The target was the protein FdhD from Methanomicrobiaceae, with the sequence: MTDENYAGAAEFIDAVKVTGGKSENIEDLTALEDQVTVLLNGVTVTSQVATSSNLDELGAGYVITEGLCKDVKSVHTDGNTNTVYVTSDSVTENFRKIQIKTAETQTGTSGGVESAVAATVSKRKAIATVKAPHVIESDIEIGIDDIYRATKEIISDLWVKTGGVHCSVLFREGGEIVAVMTDVGRHNTVDKVVGSAILNGIDLNKCFLGCTGRQPYGMVKKCMNAGIPIIISKAASTADGIRLARESGITLICFARGERFTVYSNPQRVRGVKTDQ

The starting design was a 70-residue minibinder: MEELLKDLEVLKKKMEEASEEYEKLVDKMKNSKDLMEIDFYSQKFENAFEDVLQAYELFVHDFKEWLEEQ

A model of the two together, with the target as the first chain:
Amino acid sequence: MTDENYAGAAEFIDAVKVTGGKSENIEDLTALEDQVTVLLNGVTVTSQVATSSNLDELGAGYVITEGLCKDVKSVHTDGNTNTVYVTSDSVTENFRKIQIKTAETQTGTSGGVESAVAATVSKRKAIATVKAPHVIESDIEIGIDDIYRATKEIISDLWVKTGGVHCSVLFREGGEIVAVMTDVGRHNTVDKVVGSAILNGIDLNKCFLGCTGRQPYGMVKKCMNAGIPIIISKAASTADGIRLARESGITLICFARGERFTVYSNPQRVRGVKTDQ
Amino acid sequence: MEELLKDLEVLKKKMEEASEEYEKLVDKMKNSKDLMEIDFYSQKFENAFEDVLQAYELFVHDFKEWLEEQ
Repeated sequence: MTDENYAGAAEFIDAVKVTGGKSENIEDLTALEDQVTVLLNGVTVTSQVATSSNLDELGAGYVITEGLCKDVKSVHTDGNTNTVYVTSDSVTENFRKIQIKTAETQTGTSGGVESAVAATVSKRKAIATVKAPHVIESDIEIGIDDIYRATKEIISDLWVKTGGVHCSVLFREGGEIVAVMTDVGRHNTVDKVVGSAILNGIDLNKCFLGCTGRQPYGMVKKCMNAGIPIIISKAASTADGIRLARESGITLICFARGERFTVYSNPQRVRGVKTDQ
Repeated sequence: MEELLKDLEVLKKKMEEASEEYEKLVDKMKNSKDLMEIDFYSQKFENAFEDVLQAYELFVHDFKEWLEEQ
């Protein structure tokens, strides 16, 4: 596999394709996946399956979208261990809960695995105990053509060739694409576009997001924490995801494909959408 | 109708992929002593299962629209 490198997202793999009993040698473009670890201020905050590309962006975005800090001071990736080291001067109470659990674990333990377990438990608790969602106030508007374009941009030639791994595309108001990120995991693609925006000084409050993945509560919460006012997904949401979008001031658009879509919340950000049928 | 059958084909493929990841996870839970390895396969299965849910939800949405057009 030497002809193309999709920045660690995919590679060509030799394979044998069988169709109707006939064999054919091919080079098949396949998605990459690996275990990735993120530390914030020296504390392991997650270990997860991800496509091992754009790991600086993944780590920087993750700590913002999970509400662990409000800004990123530095990030670097050790590619030999797929470990992303993030620092911040603006950590939150959610991070301090993880930090406390990690300290308890390390006094008696093999810290890496138990730290990942502790981070998973804290993530579930944060979802269950959100009492007052952050309300996004943004005057960004998009047209219906922006939605149609987003549905096209998230289905790129790469995704057709790889069999449909997830993609997120971040657009600035006016339609400029500012990040395109791919991953085997839908939530990782959001972390990566958020991280890209943070590292490049892009104001997420003036952006809209196109993505391939489902929008349950946790995905909408990532956008709430990041300050993204508009989500366009080709997939479904859930009752709790829609509720959060409404409460947090997010325009949530789902089942977006072709010239079809459903607006679940805050339709005033979409020009040409009429309500009160 | 062709769109609905395509949705079902995607759903079937995703179910097969999730079944494969399920078997890998079970094997690691039985035979591995490495908790990080078990967690890795647990997350791979989670990703595969989320794709099943996505394909199913799209089929249901399209099926409802098709019924309304009849």

The binder's second helix lay across a site made of strands, loops and short stretches of helix. One end met V113 and the strand residues around Q35 and V49. The middle faced H166, R186 and R214, and the other end reached F255, R257 and R260. All structures were computer models, and all effects on binding were predicted from them rather than measured. Each step was compared with the best design so far, called the reference.

The first step combined E17Q in the binder's first helix with D51N in its second, and was expected to enhance affinity. E17 had made no lasting contact, whereas Q17 hydrogen-bonded to the target's T162 backbone. N51 kept the aspartate's bond to H166, added bonds to W159 and the G163 backbone, and rested against W159. The binder's V10 and K13 also engaged this region. Amides can donate hydrogen bonds to backbone carbonyls, which ionized acids cannot, but neither mutation could be credited alone. Both entered the reference.

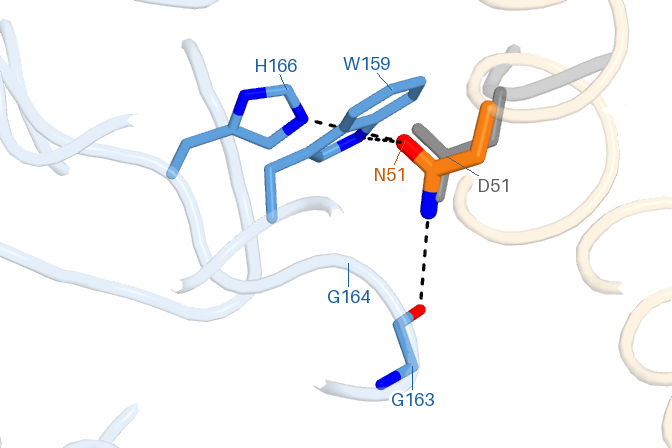
D51N beside the target's W159, G163 and H166, with the old side chain gray, the new one orange and target residues blue. Throughout, dashed lines are the polar contacts of just the one model drawn; the description keeps to bonds found in a majority of the models.

E3Y with N51Y was predicted to destabilize the complex. Y3 gave up a salt bridge to the target's R260. Y51 lay against G164 and H166 and bonded to the V165 backbone, but lost the asparagine's hydrogen bonds. The binder's V10 and K13 lost their holds as well, although K14 gained one. The ring may have been too bulky here, or the missing charge pair may have mattered more.

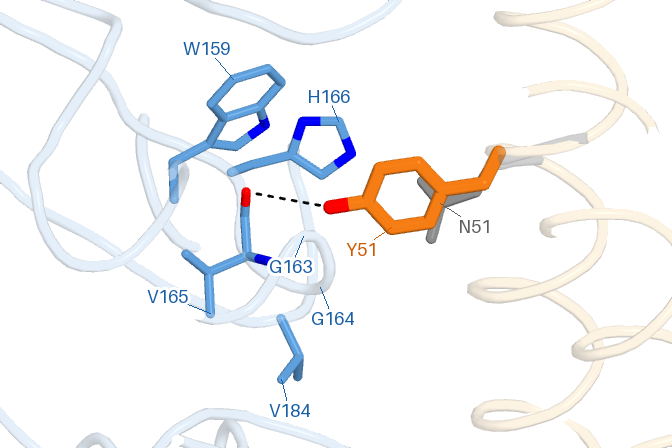
N51Y among the target's W159, G164, V165 and H166.

Q43M and E57A, both in the second helix, together scored below the reference. Methionine preserved the packing against the target's Q48 and V49 but could not reproduce the glutamine's bonds to the S47 and V49 backbone. Alanine lost the salt bridge to R214 and only grazed A236. Either loss of polar pairing could have been responsible.

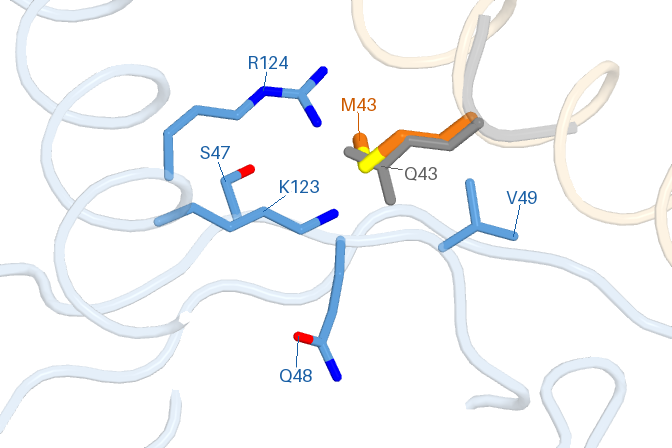
Q43M next to the target's S47, Q48 and V49.

E46Q was predicted to be tolerated, with no clear gain, and was not kept. The glutamate had only brushed the target's R124, and the glutamine found no regular partner, so in this model there was apparently little to lose.

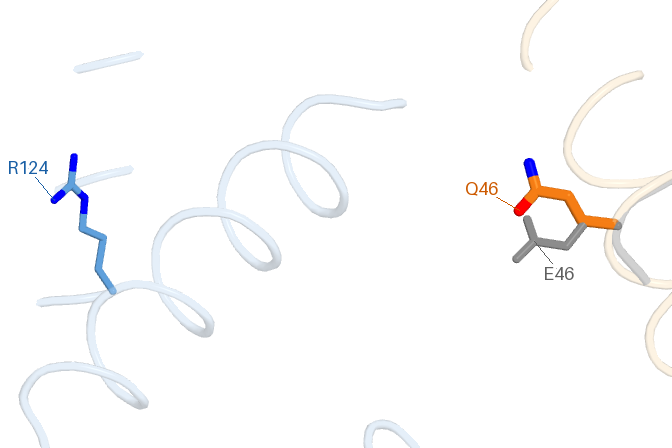
E46Q near the target's R124.

The next step paired K14N with L58N and was expected to reduce affinity. The binder's K14 had lain along W159 and bonded to the backbone of W159 and T162, a reach the shorter asparagine lacked. At position 58, a hydrogen bond to R257 replaced leucine's packing against F255 and R257. Both mutations removed nonpolar contact, for which the new bond seemingly did not compensate.

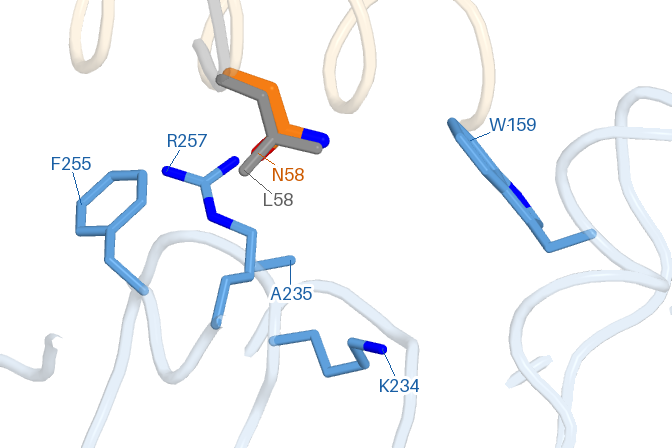
L58N facing the target's F255 and R257.

E50K was predicted to be severely damaging. The glutamate, midway along the second helix, had formed salt bridges with the target's R186 and R214. The variant could not be placed reliably on the target, so its contacts were unknown, but repulsion between lysine and the arginines was a likely cause.

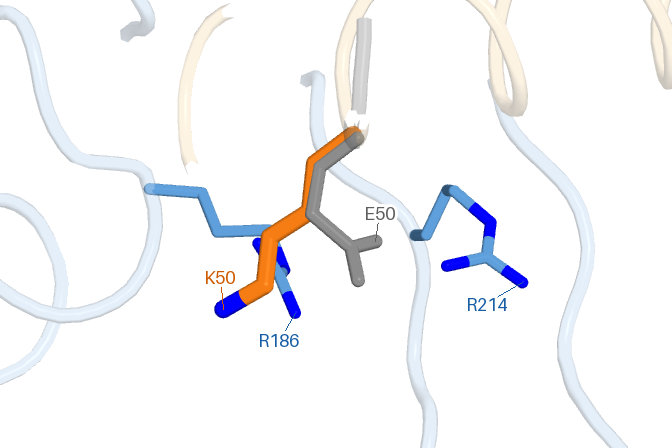
E50K laid onto the earlier design's pose, with the target's R186 and R214.

Q17P with L53M scored level with the reference and was set aside. Proline lost the bond to the target's T162 backbone, while methionine leaned on R214 as leucine had. Unless the two effects cancelled, that bond contributed little and position 53 accepted either nonpolar chain.

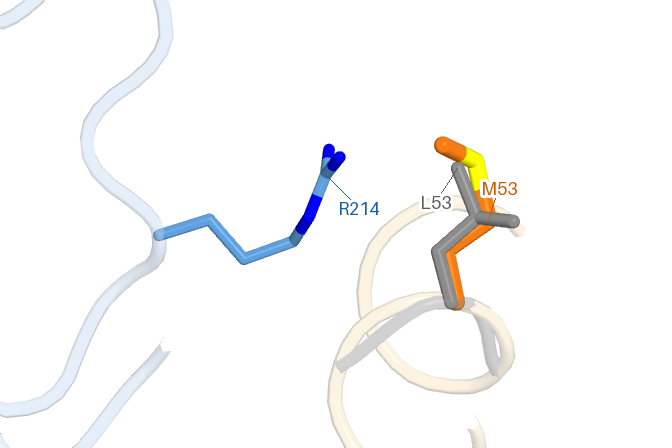
L53M against the target's R214.

N47Y was predicted to stabilize the complex. The asparagine, in the second helix, had hardly reached the target's V49 and V184. Tyrosine packed against both, as well as G185 and H187, and hydrogen-bonded to H187 and the V49 backbone. A close approach of like charges, the binder's E21 and the target's E33, also disappeared. The ring probably filled vacant space while its hydroxyl found polar partners. Y47 joined the reference.

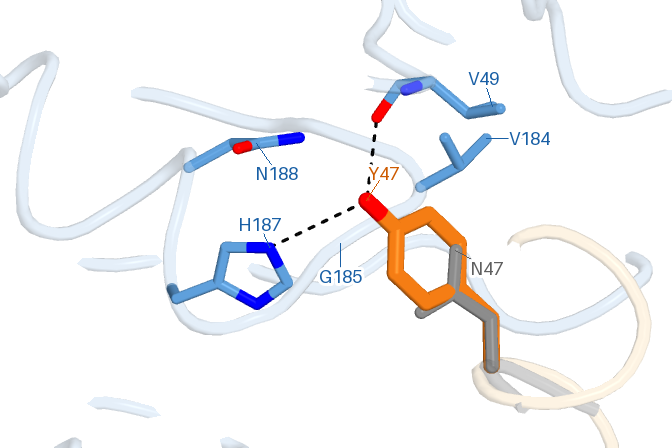
N47Y among the target's V49, V184, G185 and H187.

E50D was expected to leave affinity essentially unchanged. The shorter acid still paired with the target's R186 and R214, suggesting that charge mattered more than length. Elsewhere, the binder's M36 lost contact with V117, and its Q54 lost a bond to the R214 backbone. The reference stood.

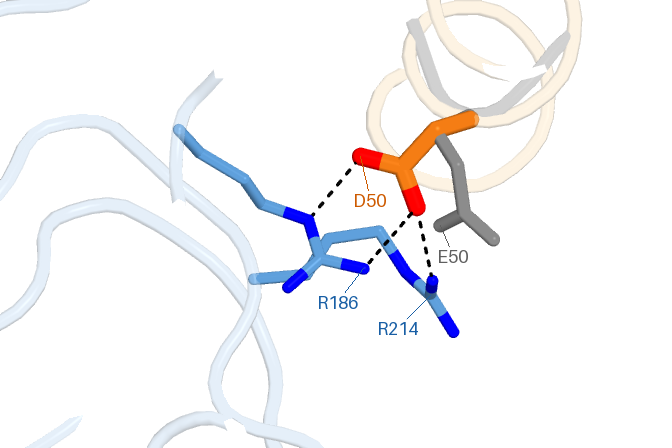
E50D with the target's R186 and R214.

M36R with L58I was predicted to be neutral and was not adopted. Near the start of the second helix, arginine gave up methionine's packing on the target's V117 and merely skimmed Q35. Isoleucine sat more loosely against R257 than leucine had. The contacts did not explain why these losses carried no apparent cost.

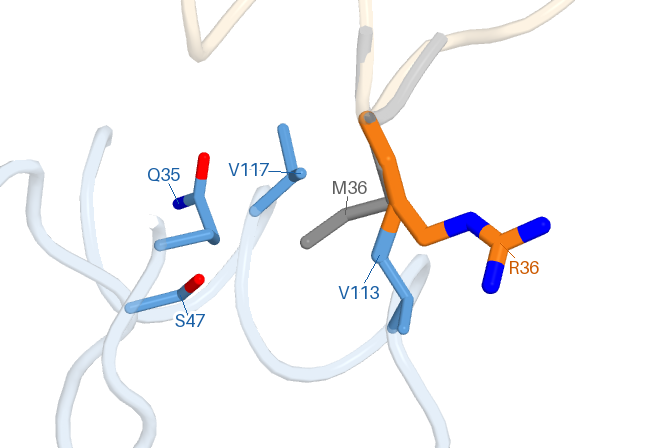
M36R near the target's Q35, V113 and V117.

M36R with E50D scored above the reference. This time R36 laid its chain against the target's Q35 and V113 and hydrogen-bonded to T37, while D50 maintained the salt bridges to R186 and R214. Arginine's long stem and polar tip plausibly suited this mixed surface. Neither mutation had brought a gain in its earlier setting, however, so the benefit could be assigned only to the pair. Both were carried forward.

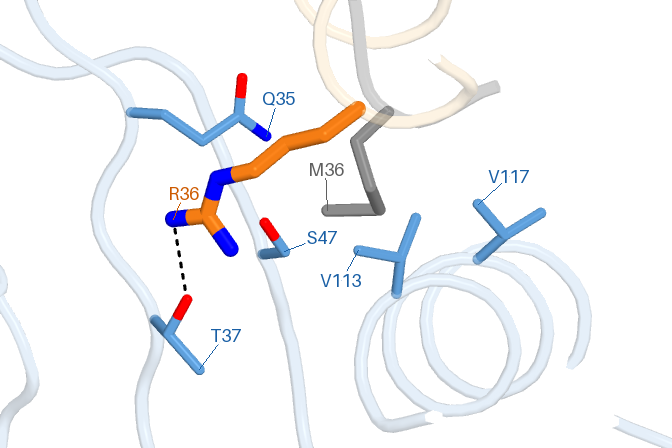
M36R with the target's Q35, T37 and V113.

E57K with L58V was expected to reduce affinity sharply. K57 still touched the target's A236 but put a positive charge where glutamate had paired with R214. The shorter V58 scarcely reached F255 and R257. The charge reversal was a plausible main cause, although it was not tested alone.

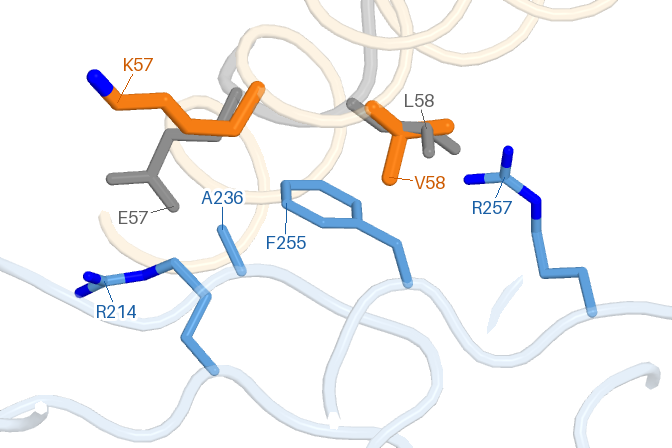
E57K and L58V with the target's R214, A236, F255 and R257.

A step combining E3R and Y47H was predicted to be damaging. R3 turned the salt bridge with the target's R260 into a meeting of like charges. H47 still packed on V49, V184 and G185, but lost the contact with H187 and the bond to the V49 backbone, perhaps because it was shorter than tyrosine. The share of each mutation was unresolved.

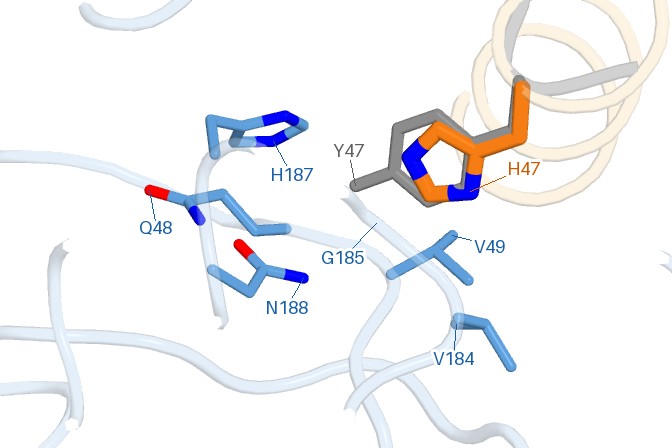
Y47H beside the target's V49, V184, G185 and H187.

E46Y with L58V scored below the reference. By now the binder's E46 formed a salt bridge with R124, which tyrosine exchanged for a hydrogen bond to R186. Valine again made only glancing contact with F255 and R257. The binder's Y47 gained a bond to N188, while its R36 lost the one to T37. The lost charge pair and looser packing may both have contributed.

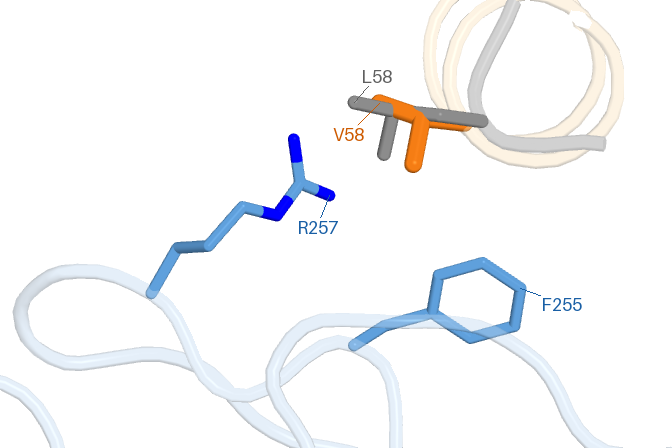
L58V opposite the target's F255 and R257.

The reversion N51D was predicted to make little difference, and N51 stayed. Aspartate retained the bonds to the target's W159 and H166 and the packing on W159, losing only the bond to the G163 backbone. Either small polar residue therefore seemed adequate here, which cautioned against crediting the first step's gain to the amide alone.

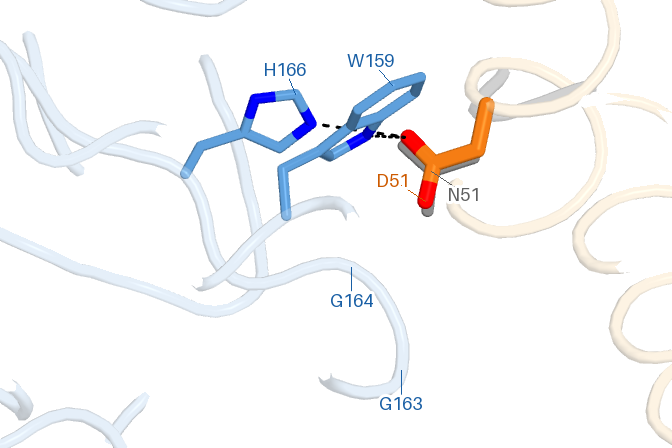
N51D with the target's W159, G163 and H166.

L58K was predicted to destabilize the complex. Lysine gave up the packing on the target's F255 and R257 and brought its positive charge close to R257. The binder's E65 gained a salt bridge with that arginine, but its R36 lost the bond to T37. Repulsion, added to the lost packing, probably explained why lysine fared poorly where isoleucine had appeared acceptable.

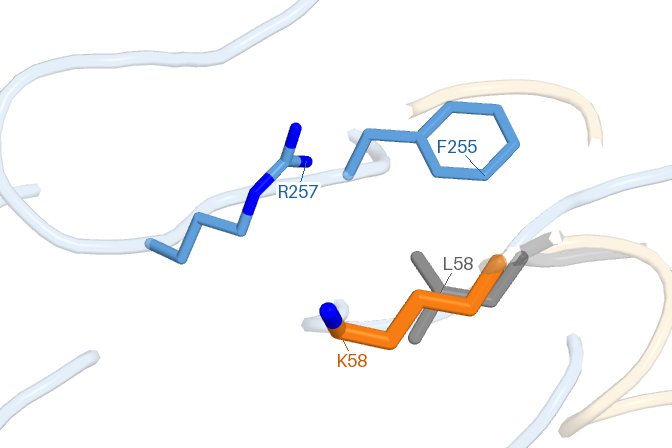
L58K beside the target's F255 and R257.

The best design overall carried E17Q, M36R, N47Y, E50D and D51N. It scored far above the starting design, with a confidently modelled interface, and its sequence was: MEELLKDLEVLKKKMEQASEEYEKLVDKMKNSKDLREIDFYSQKFEYAFDNVLQAYELFVHDFKEWLEEQ

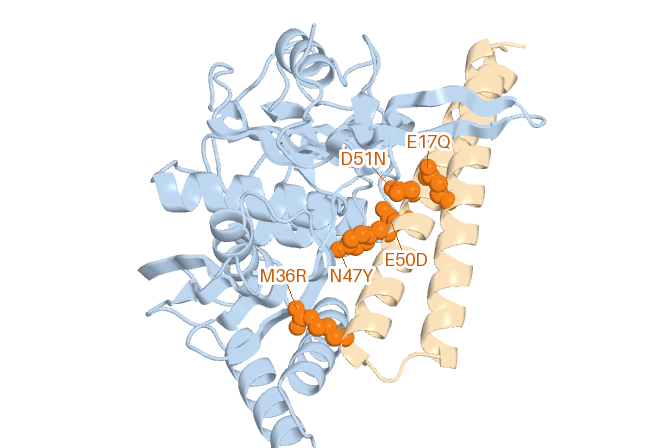
The whole final complex, with the target pale blue, the binder pale orange and side chains that differ from the start as orange spheres.

The predictions favored a binder that met this target's arginines with acids. The clearest case was position 50, where either aspartate or glutamate paired with R186 and R214. Glutamates at 57 and 3, facing R214 and R260, were supported by steps with paired mutations, while the acid at 46 appeared replaceable by glutamine in an earlier design. The untested D62 and E65 continued the pattern.

Among these charges, the models favored tyrosine at 47, packed between the target's V49 and H187, and a small polar residue at 51 for W159 and H166. Leucine suited position 58 against F255 and R257, and leucine or methionine suited 53. Arginine at 36 was favored in combination with D50. The binder's K14 and Q43, which bonded to target backbone, appeared worth keeping. The main thing to avoid was positive charge facing the arginines, at 50 and 58 and probably at 57 and 3. With less certainty, the predictions also disfavored a bulky ring at 51 and a shorter side chain at 47 or 58.